The target is a PadR family transcriptional regulator from unclassified Desulfurococcales, possibly just one domain of it: MPARNVLVRLERKLTVENLWLFIIASLLEGPTYAYDVRRRIRKYFGFSPSTITLYAVIYMLRREGLIRVASEQPKTYGVTEDGARALAEAVRYLEVSVDRIRGLMKRCSCTEGGGARPSS

The starting design is a 67-residue minibinder: SPALDMQALKMMVELGKAVERRTLTKDQVRASFNRIAEFVRRNPGTSQEVREILEVLRRQVERFLAQ

A model of the two together, with the target as the first chain:
Amino acid sequence: MPARNVLVRLERKLTVENLWLFIIASLLEGPTYAYDVRRRIRKYFGFSPSTITLYAVIYMLRREGLIRVASEQPKTYGVTEDGARALAEAVRYLEVSVDRIRGLMKRCSCTEGGGARPSS
Amino acid sequence: SPALDMQALKMMVELGKAVERRTLTKDQVRASFNRIAEFVRRNPGTSQEVREILEVLRRQVERFLAQ
Repeated sequence: MPARNVLVRLERKLTVENLWLFIIASLLEGPTYAYDVRRRIRKYFGFSPSTITLYAVIYMLRREGLIRVASEQPKTYGVTEDGARALAEAVRYLEVSVDRIRGLMKRCSCTEGGGARPSS
Repeated sequence: SPALDMQALKMMVELGKAVERRTLTKDQVRASFNRIAEFVRRNPGTSQEVREILEVLRRQVERFLAQ
């Protein structure tokens, strides 16, 4: 499998397939309506989810208590305390994972240049 | 009913993806939407929130069919 295919797959897994991260993050600056959430995600994170996927994930997050309806006319959504906590925990998890991978990369001098030779 | 809602939403998401990816013909999109709408109509236990999302999907499908 070409290296580009695994990177495309990684991007999808980290963006559209974990859309809840970006929905909650986009609501940190204040409540807004669902279509505006899509605009904020594009603005801050550089991708745009499909409309129905966005609405379905919003439904799930509301049902799970991670976001709430902040007003009805127009219907707007805001982050709950549970939602903010879930986002913080997810960010911590990602940071730990990156730090562990980076640590292994540093221990293998073949990826950092300088003293390592490929044939030796 | 959360179970009915999840079933409806799963179908709606799959159709929304198919419309975006252009993997279905106009007739197939119309048929798929009609099946979803029928499911929601037959199941009054589906929430108003799901019915609102169905309306969003309906508008998206109509735009696709008009192209």

The site is mostly helical and centers on the target's I52, Y55, A56, Y59 and M60, with polar S50, T51 and T53 at one end and basic R62 and R63 at the other. The binder covers it with helices 1 and 3. All structures and outcomes here are model predictions, and none has been measured in an experiment.

What does E52→K, a charge reversal on binder helix 3, do in the first trial? It ranks worse than the starting design. The glutamate only brushes the target's K75, and the lysine finds no lasting partner. A positive charge is probably less welcome beside another lysine.

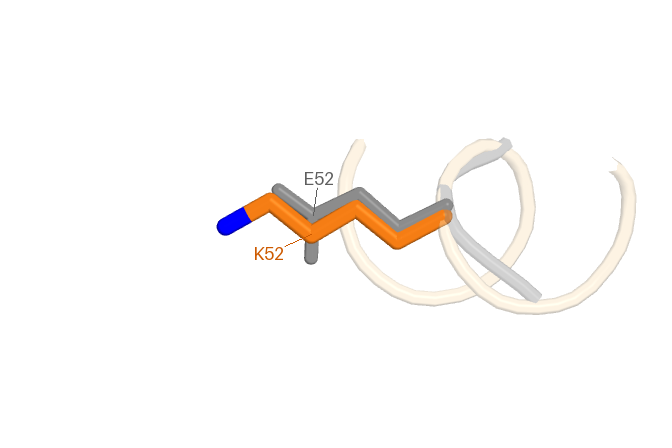
E52→K with the old binder overlaid on the new pose, the old side chain gray and the new one orange; target residues, blue in the close-ups, are too distant to appear here. The close-ups each come from a single predicted structure, whose polar contacts are dashed; the discussion ignores those that don't recur across predictions.

How does Q60→L, farther along helix 3, fare? The modelled interaction gets stronger, and this design becomes the running best. Glutamine only grazes the target's T51 and I52, while leucine settles against both. A nonpolar side chain likely suits the isoleucine and the threonine's methyl group better than a polar amide does.

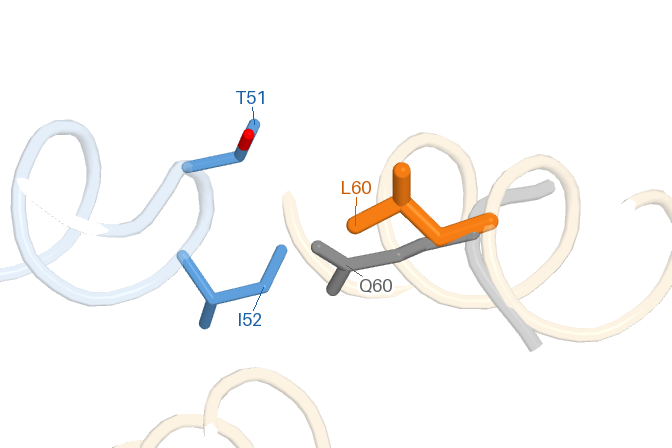
Q60→L with the target's T51 and I52.

What happens with E52→W on helix 3? Predicted binding is much weaker. In the running best, the glutamate forms a salt bridge with the target's K75. Tryptophan trades this for contact with the target's Y55, and the binder's E49 stops lying against R62. Both replacements at this position suggest that the negative charge matters.

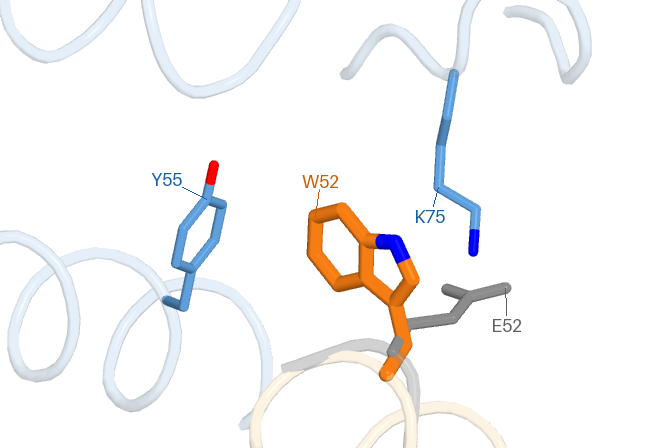
E52→W with the target's Y55 and K75.

Does M6→L on helix 1 make a difference? It is predicted to be harmless, but brings no gain and is not kept. Both side chains rest on the target's M60, so a similarly sized hydrophobic residue seems able to do the same job.

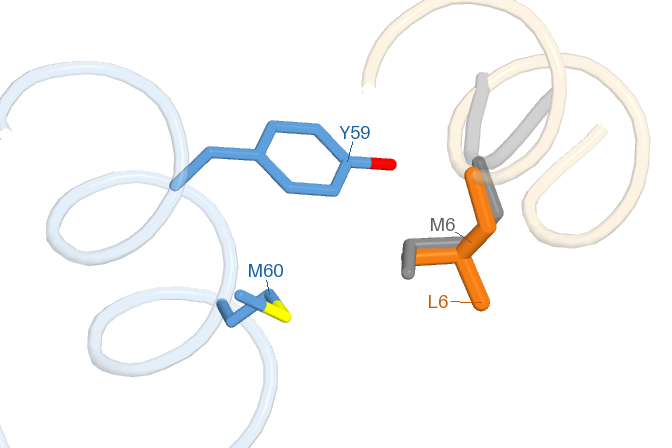
M6→L with the target's Y59 and M60.

How does L60→A on helix 3 turn out? The design ranks far worse. Alanine still touches the target's I52 but no longer reaches T51. The binder's E20 also loses its hydrogen bonds to T51, and V13 leaves I52, despite a new salt bridge from the binder's R21 to the target's E17. Taken with the glutamine result, this suggests that position 60 needs both nonpolar character and reach.

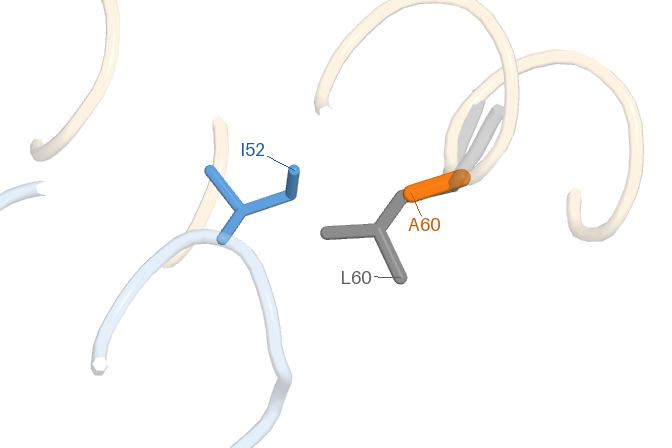
L60→A with the target's I52, the old binder overlaid on the new pose.

What comes of I53→V on helix 3? The modelled interaction gets much weaker. Valine, one carbon smaller, meets the same target residues, I52 and Y55. However, the binder's L60 loses contact with the target's T51, and E20 loses its hydrogen bond to that residue's backbone. Isoleucine's exact shape may set how the binder sits.

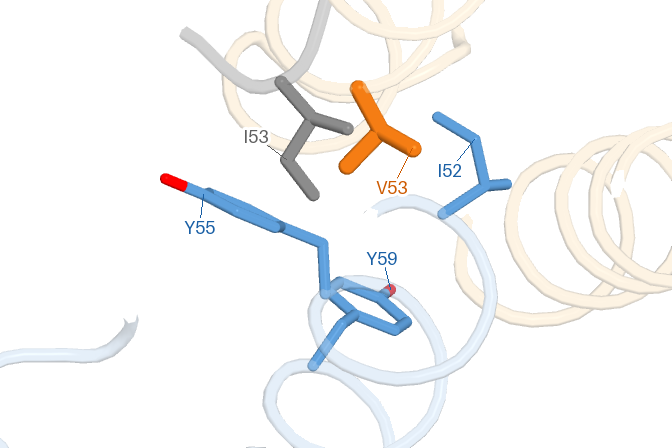
I53→V with the target's I52, Y55 and Y59.

And P2→F, at the start of helix 1? This substitution is predicted to be helpful, and joins Q60→L in the running best. Proline contacts only the target's R63, whereas phenylalanine reaches Y59 and M60 as well. The ring plausibly extends the hydrophobic interface, since aromatic, methionine and arginine side chains all make good neighbors for it.

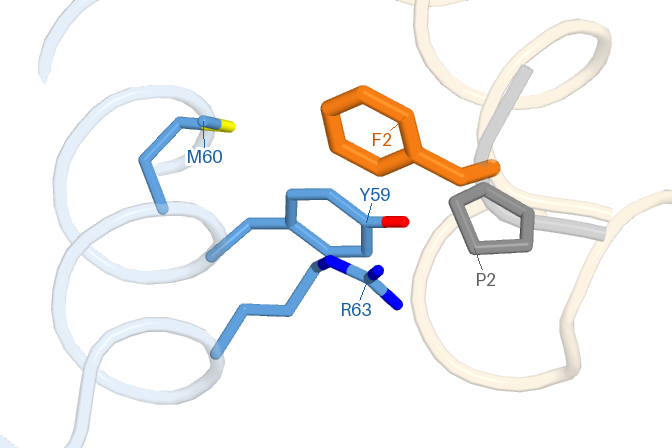
P2→F with the target's Y59, M60 and R63.

What is the effect of E49→D on helix 3? Predicted binding is about the same, so glutamate stays. The shorter aspartate keeps the contact with the target's Y59 and the salt bridge to R62. It no longer lies along R62 but adds a salt bridge to K75, and these changes may offset each other.

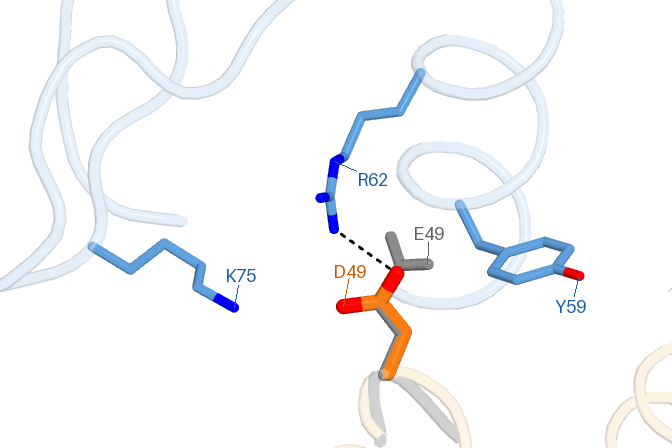
E49→D with the target's Y59, R62 and K75.

Where does V13→M on helix 1 leave the design? It ranks worse. Methionine keeps valine's contacts with the target's I52 and T53 and extends to A56. Meanwhile, the binder's F2 comes away from the target's M60, and E20 loses a salt bridge with R38. The longer side chain may nudge helix 1 out of place.

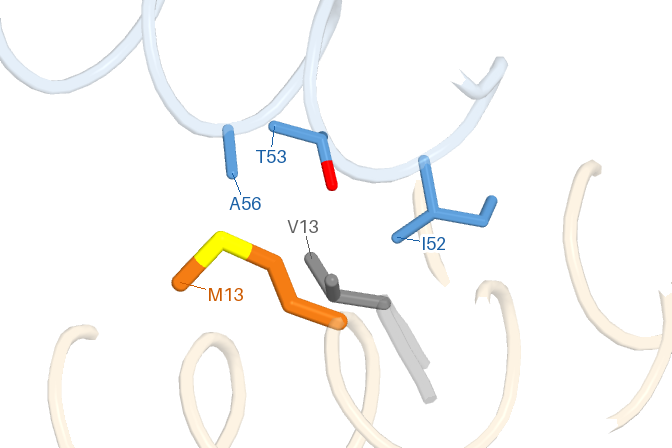
V13→M with the target's I52, T53 and A56.

How about G16→Y, one turn along the same helix? It is predicted to be very harmful. Glycine scarcely meets the target's I52, while tyrosine lies against both S50 and I52. But the binder's E20 loses its salt bridge to R38 and its hydrogen bonds to the T51 backbone and side chain. The ring probably crowds the space that lets E20 approach.

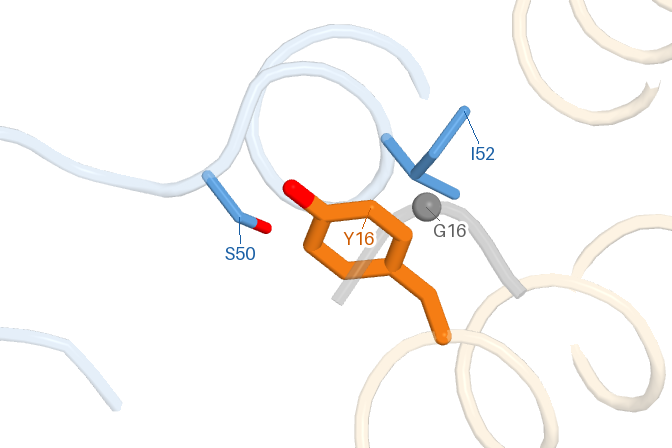
G16→Y with the target's S50 and I52.

What does L9→Y on helix 1 bring? Predicted binding is far weaker. Leucine sits on the target's A56 and Y59, and tyrosine adds Y55. On binder helix 3, though, E52 loses its salt bridge to K75 and E49 no longer lies along R62. A larger, more polar side chain seems a poor fit in the middle of the interface.

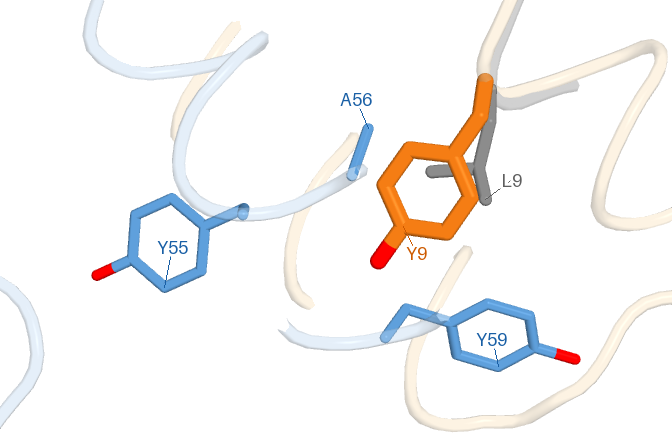
L9→Y with the target's Y55, A56 and Y59.

Does M12→I on helix 1 change anything? Yes, the design ranks much worse. Both residues only skim the target's I52, so their own contacts don't explain it. Elsewhere, the binder's F2, L9 and E20 part from the target's Y59, A56 and R38, respectively, and the binder's R21 comes close to the target's R12, which has the same charge. Isoleucine's branching near the backbone may disturb the helix.

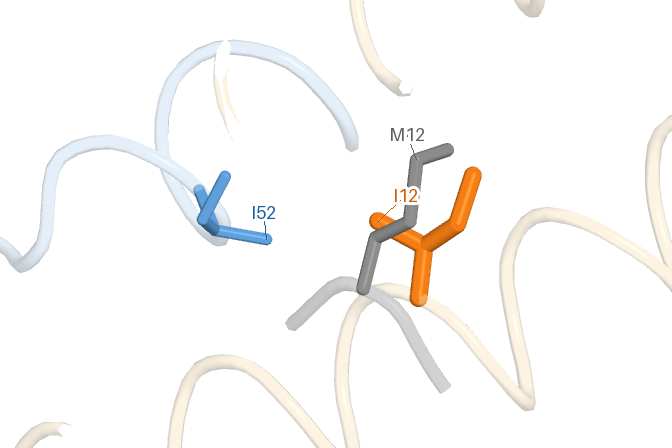
M12→I with the target's I52.

How does the design respond to L57→N on helix 3? The modelled interaction becomes far weaker. Asparagine still touches the target's I52, as leucine does, but the pose shifts. The binder's F2 leaves the target's Y59 and M60, D5 swaps Y59 for a salt bridge with R63, and M6 meets E64. A polar amide is probably a poor anchor against isoleucine.

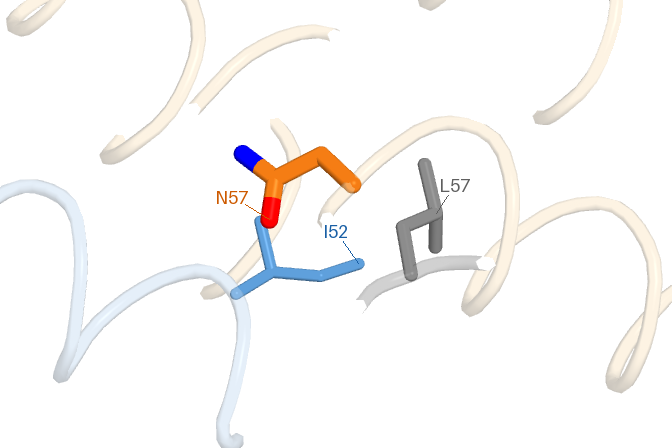
L57→N with the target's I52.

What follows from I53→W on helix 3? It ranks far below the running best. Isoleucine nestles against the target's I52 and Y55, but with tryptophan the complex cannot be modelled reliably, so its contacts are unknown. Alongside valine, the result suggests a tight fit that tolerates little change in size either way.

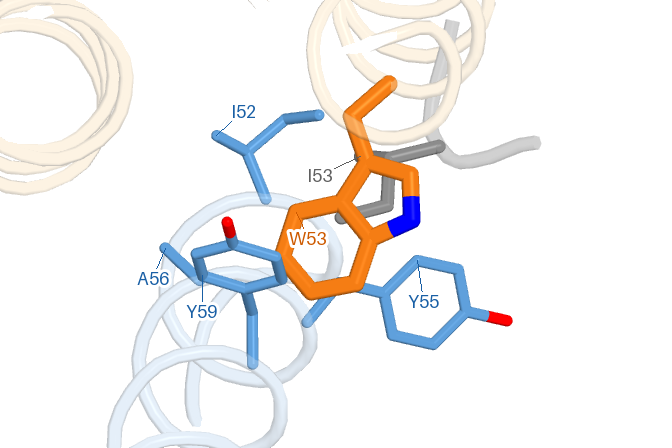
I53→W with the target's I52, Y55, A56 and Y59.

How does E49→Y on helix 3 compare? Predicted binding is weaker. Tyrosine keeps the contact with the target's Y59 but loses R62, salt bridge included. Since aspartate holds that bridge and ranks level with glutamate, charge appears more important here than length.

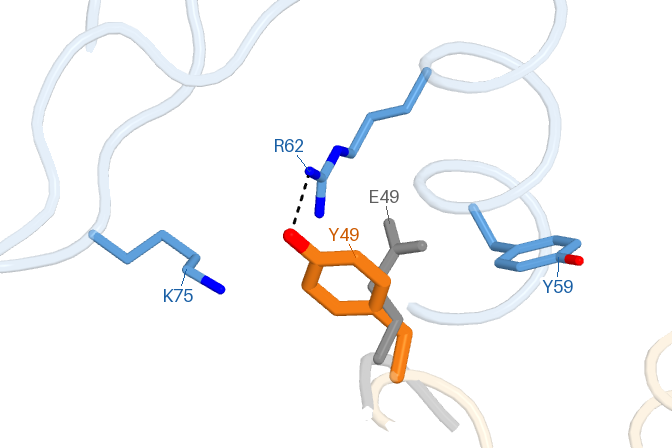
E49→Y with the target's Y59, R62 and K75.

What does the trial of D5→A on helix 1 show? The substitution is predicted to be very harmful. Aspartate both rests against and hydrogen-bonds to the target's Y59, which alanine hardly reaches. The binder's V50 gains contact with Y59, but F2 loses it, and the binder's L9 and I53 part from the target's A56 and I52. The hydrogen bond may help align the surrounding hydrophobic contacts.

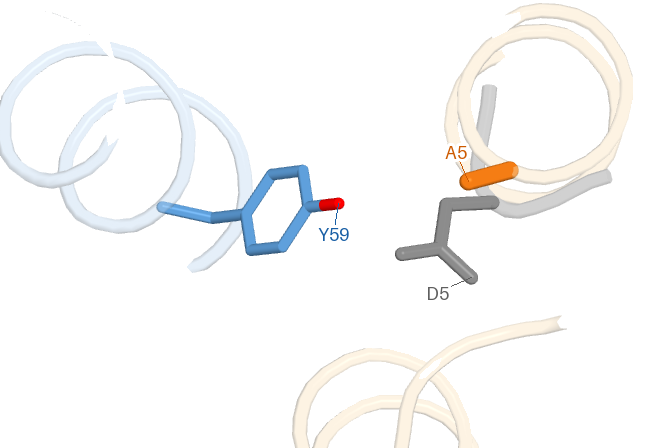
D5→A with the target's Y59.

What about S47→L, in the loop before binder helix 3? The design ranks far worse. Serine only just reaches the target's Y59, while leucine presses against it, as does the binder's V50. The binder's F2, however, loses the target's Y59 and M60, and L60 loses T51. The added bulk may compete with F2 for room around the tyrosine.

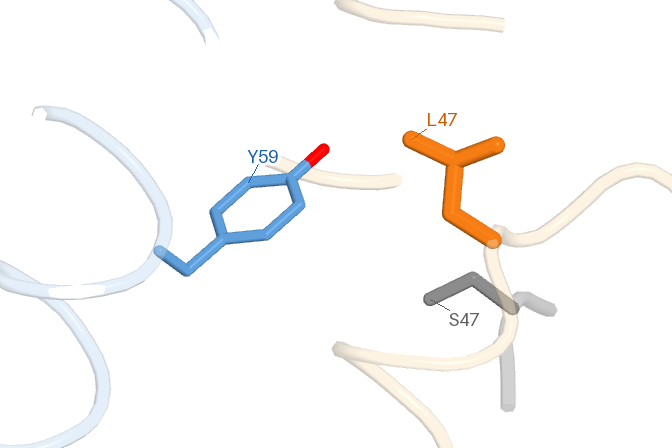
S47→L with the target's Y59.

How does D5→S on helix 1 play out? The modelled interaction gets weaker. Despite its hydroxyl, serine makes only glancing contact with the target's Y59 and does not reproduce aspartate's hydrogen bond. The binder's F2 again loses Y59. Serine costs less than alanine, but both seem to lack the carboxylate's reach and strength as an acceptor.

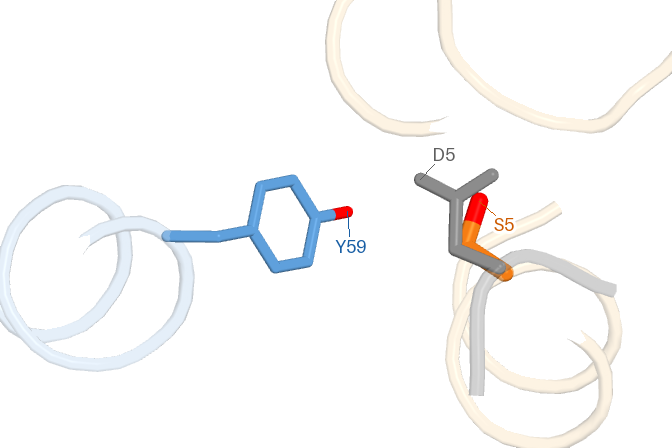
D5→S with the target's Y59.

What is the result of L9→T on helix 1? Predicted binding is much weaker. Threonine keeps the target's A56 but falls short of Y59. The binder's F2, I53 and L60 also lose the target's Y59, I52 and T51, respectively. With tyrosine faring badly too, this spot appears to call for leucine's intermediate size and fully nonpolar surface.

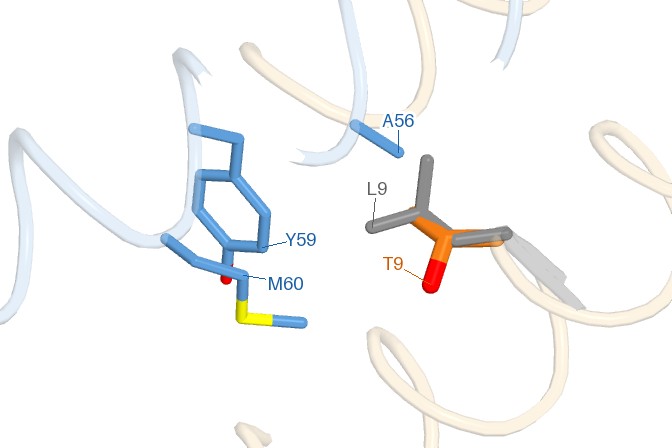
L9→T with the target's A56, Y59 and M60.

The best design overall carries P2→F + Q60→L, ranks far better than the start and has a confidently predicted interface: SFALDMQALKMMVELGKAVERRTLTKDQVRASFNRIAEFVRRNPGTSQEVREILEVLRRLVERFLAQ

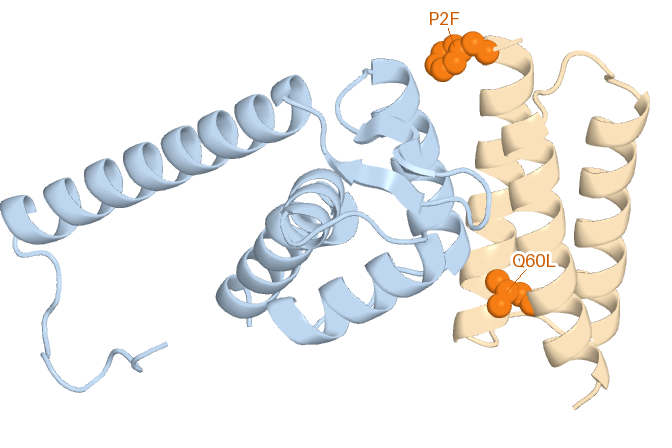
The whole final complex, with the target pale blue, the binder pale orange and the side chains that differ from the start as orange spheres.

For this target, the predictions favor a closely fitted hydrophobic center. The binder's V13, I53, V56, L57 and L60 surround the target's I52, while L9 covers its A56 and Y59. Leucine is preferred at binder positions 9, 57 and 60, isoleucine at 53 and valine at 13. At one end, phenylalanine at binder position 2 spans the target's Y59, M60 and R63, and either methionine or leucine serves at position 6.

Around that center, the predictions favor acidic side chains. The binder's D5 hydrogen-bonds to the target's Y59, glutamate or aspartate at 49 pairs with R62, and E52 pairs with K75. The binder's E20, never substituted itself, engages the target's R38 and T51, and several lower-ranking designs lose some of those contacts.

The changes to avoid are removing these acids, resizing the central side chains or making them polar, adding bulk at binder positions 16 and 47, and replacing M12 with isoleucine. A larger side chain often touches more of the target while displacing contacts elsewhere, so the predictions favor added contact that leaves the rest of the interface intact.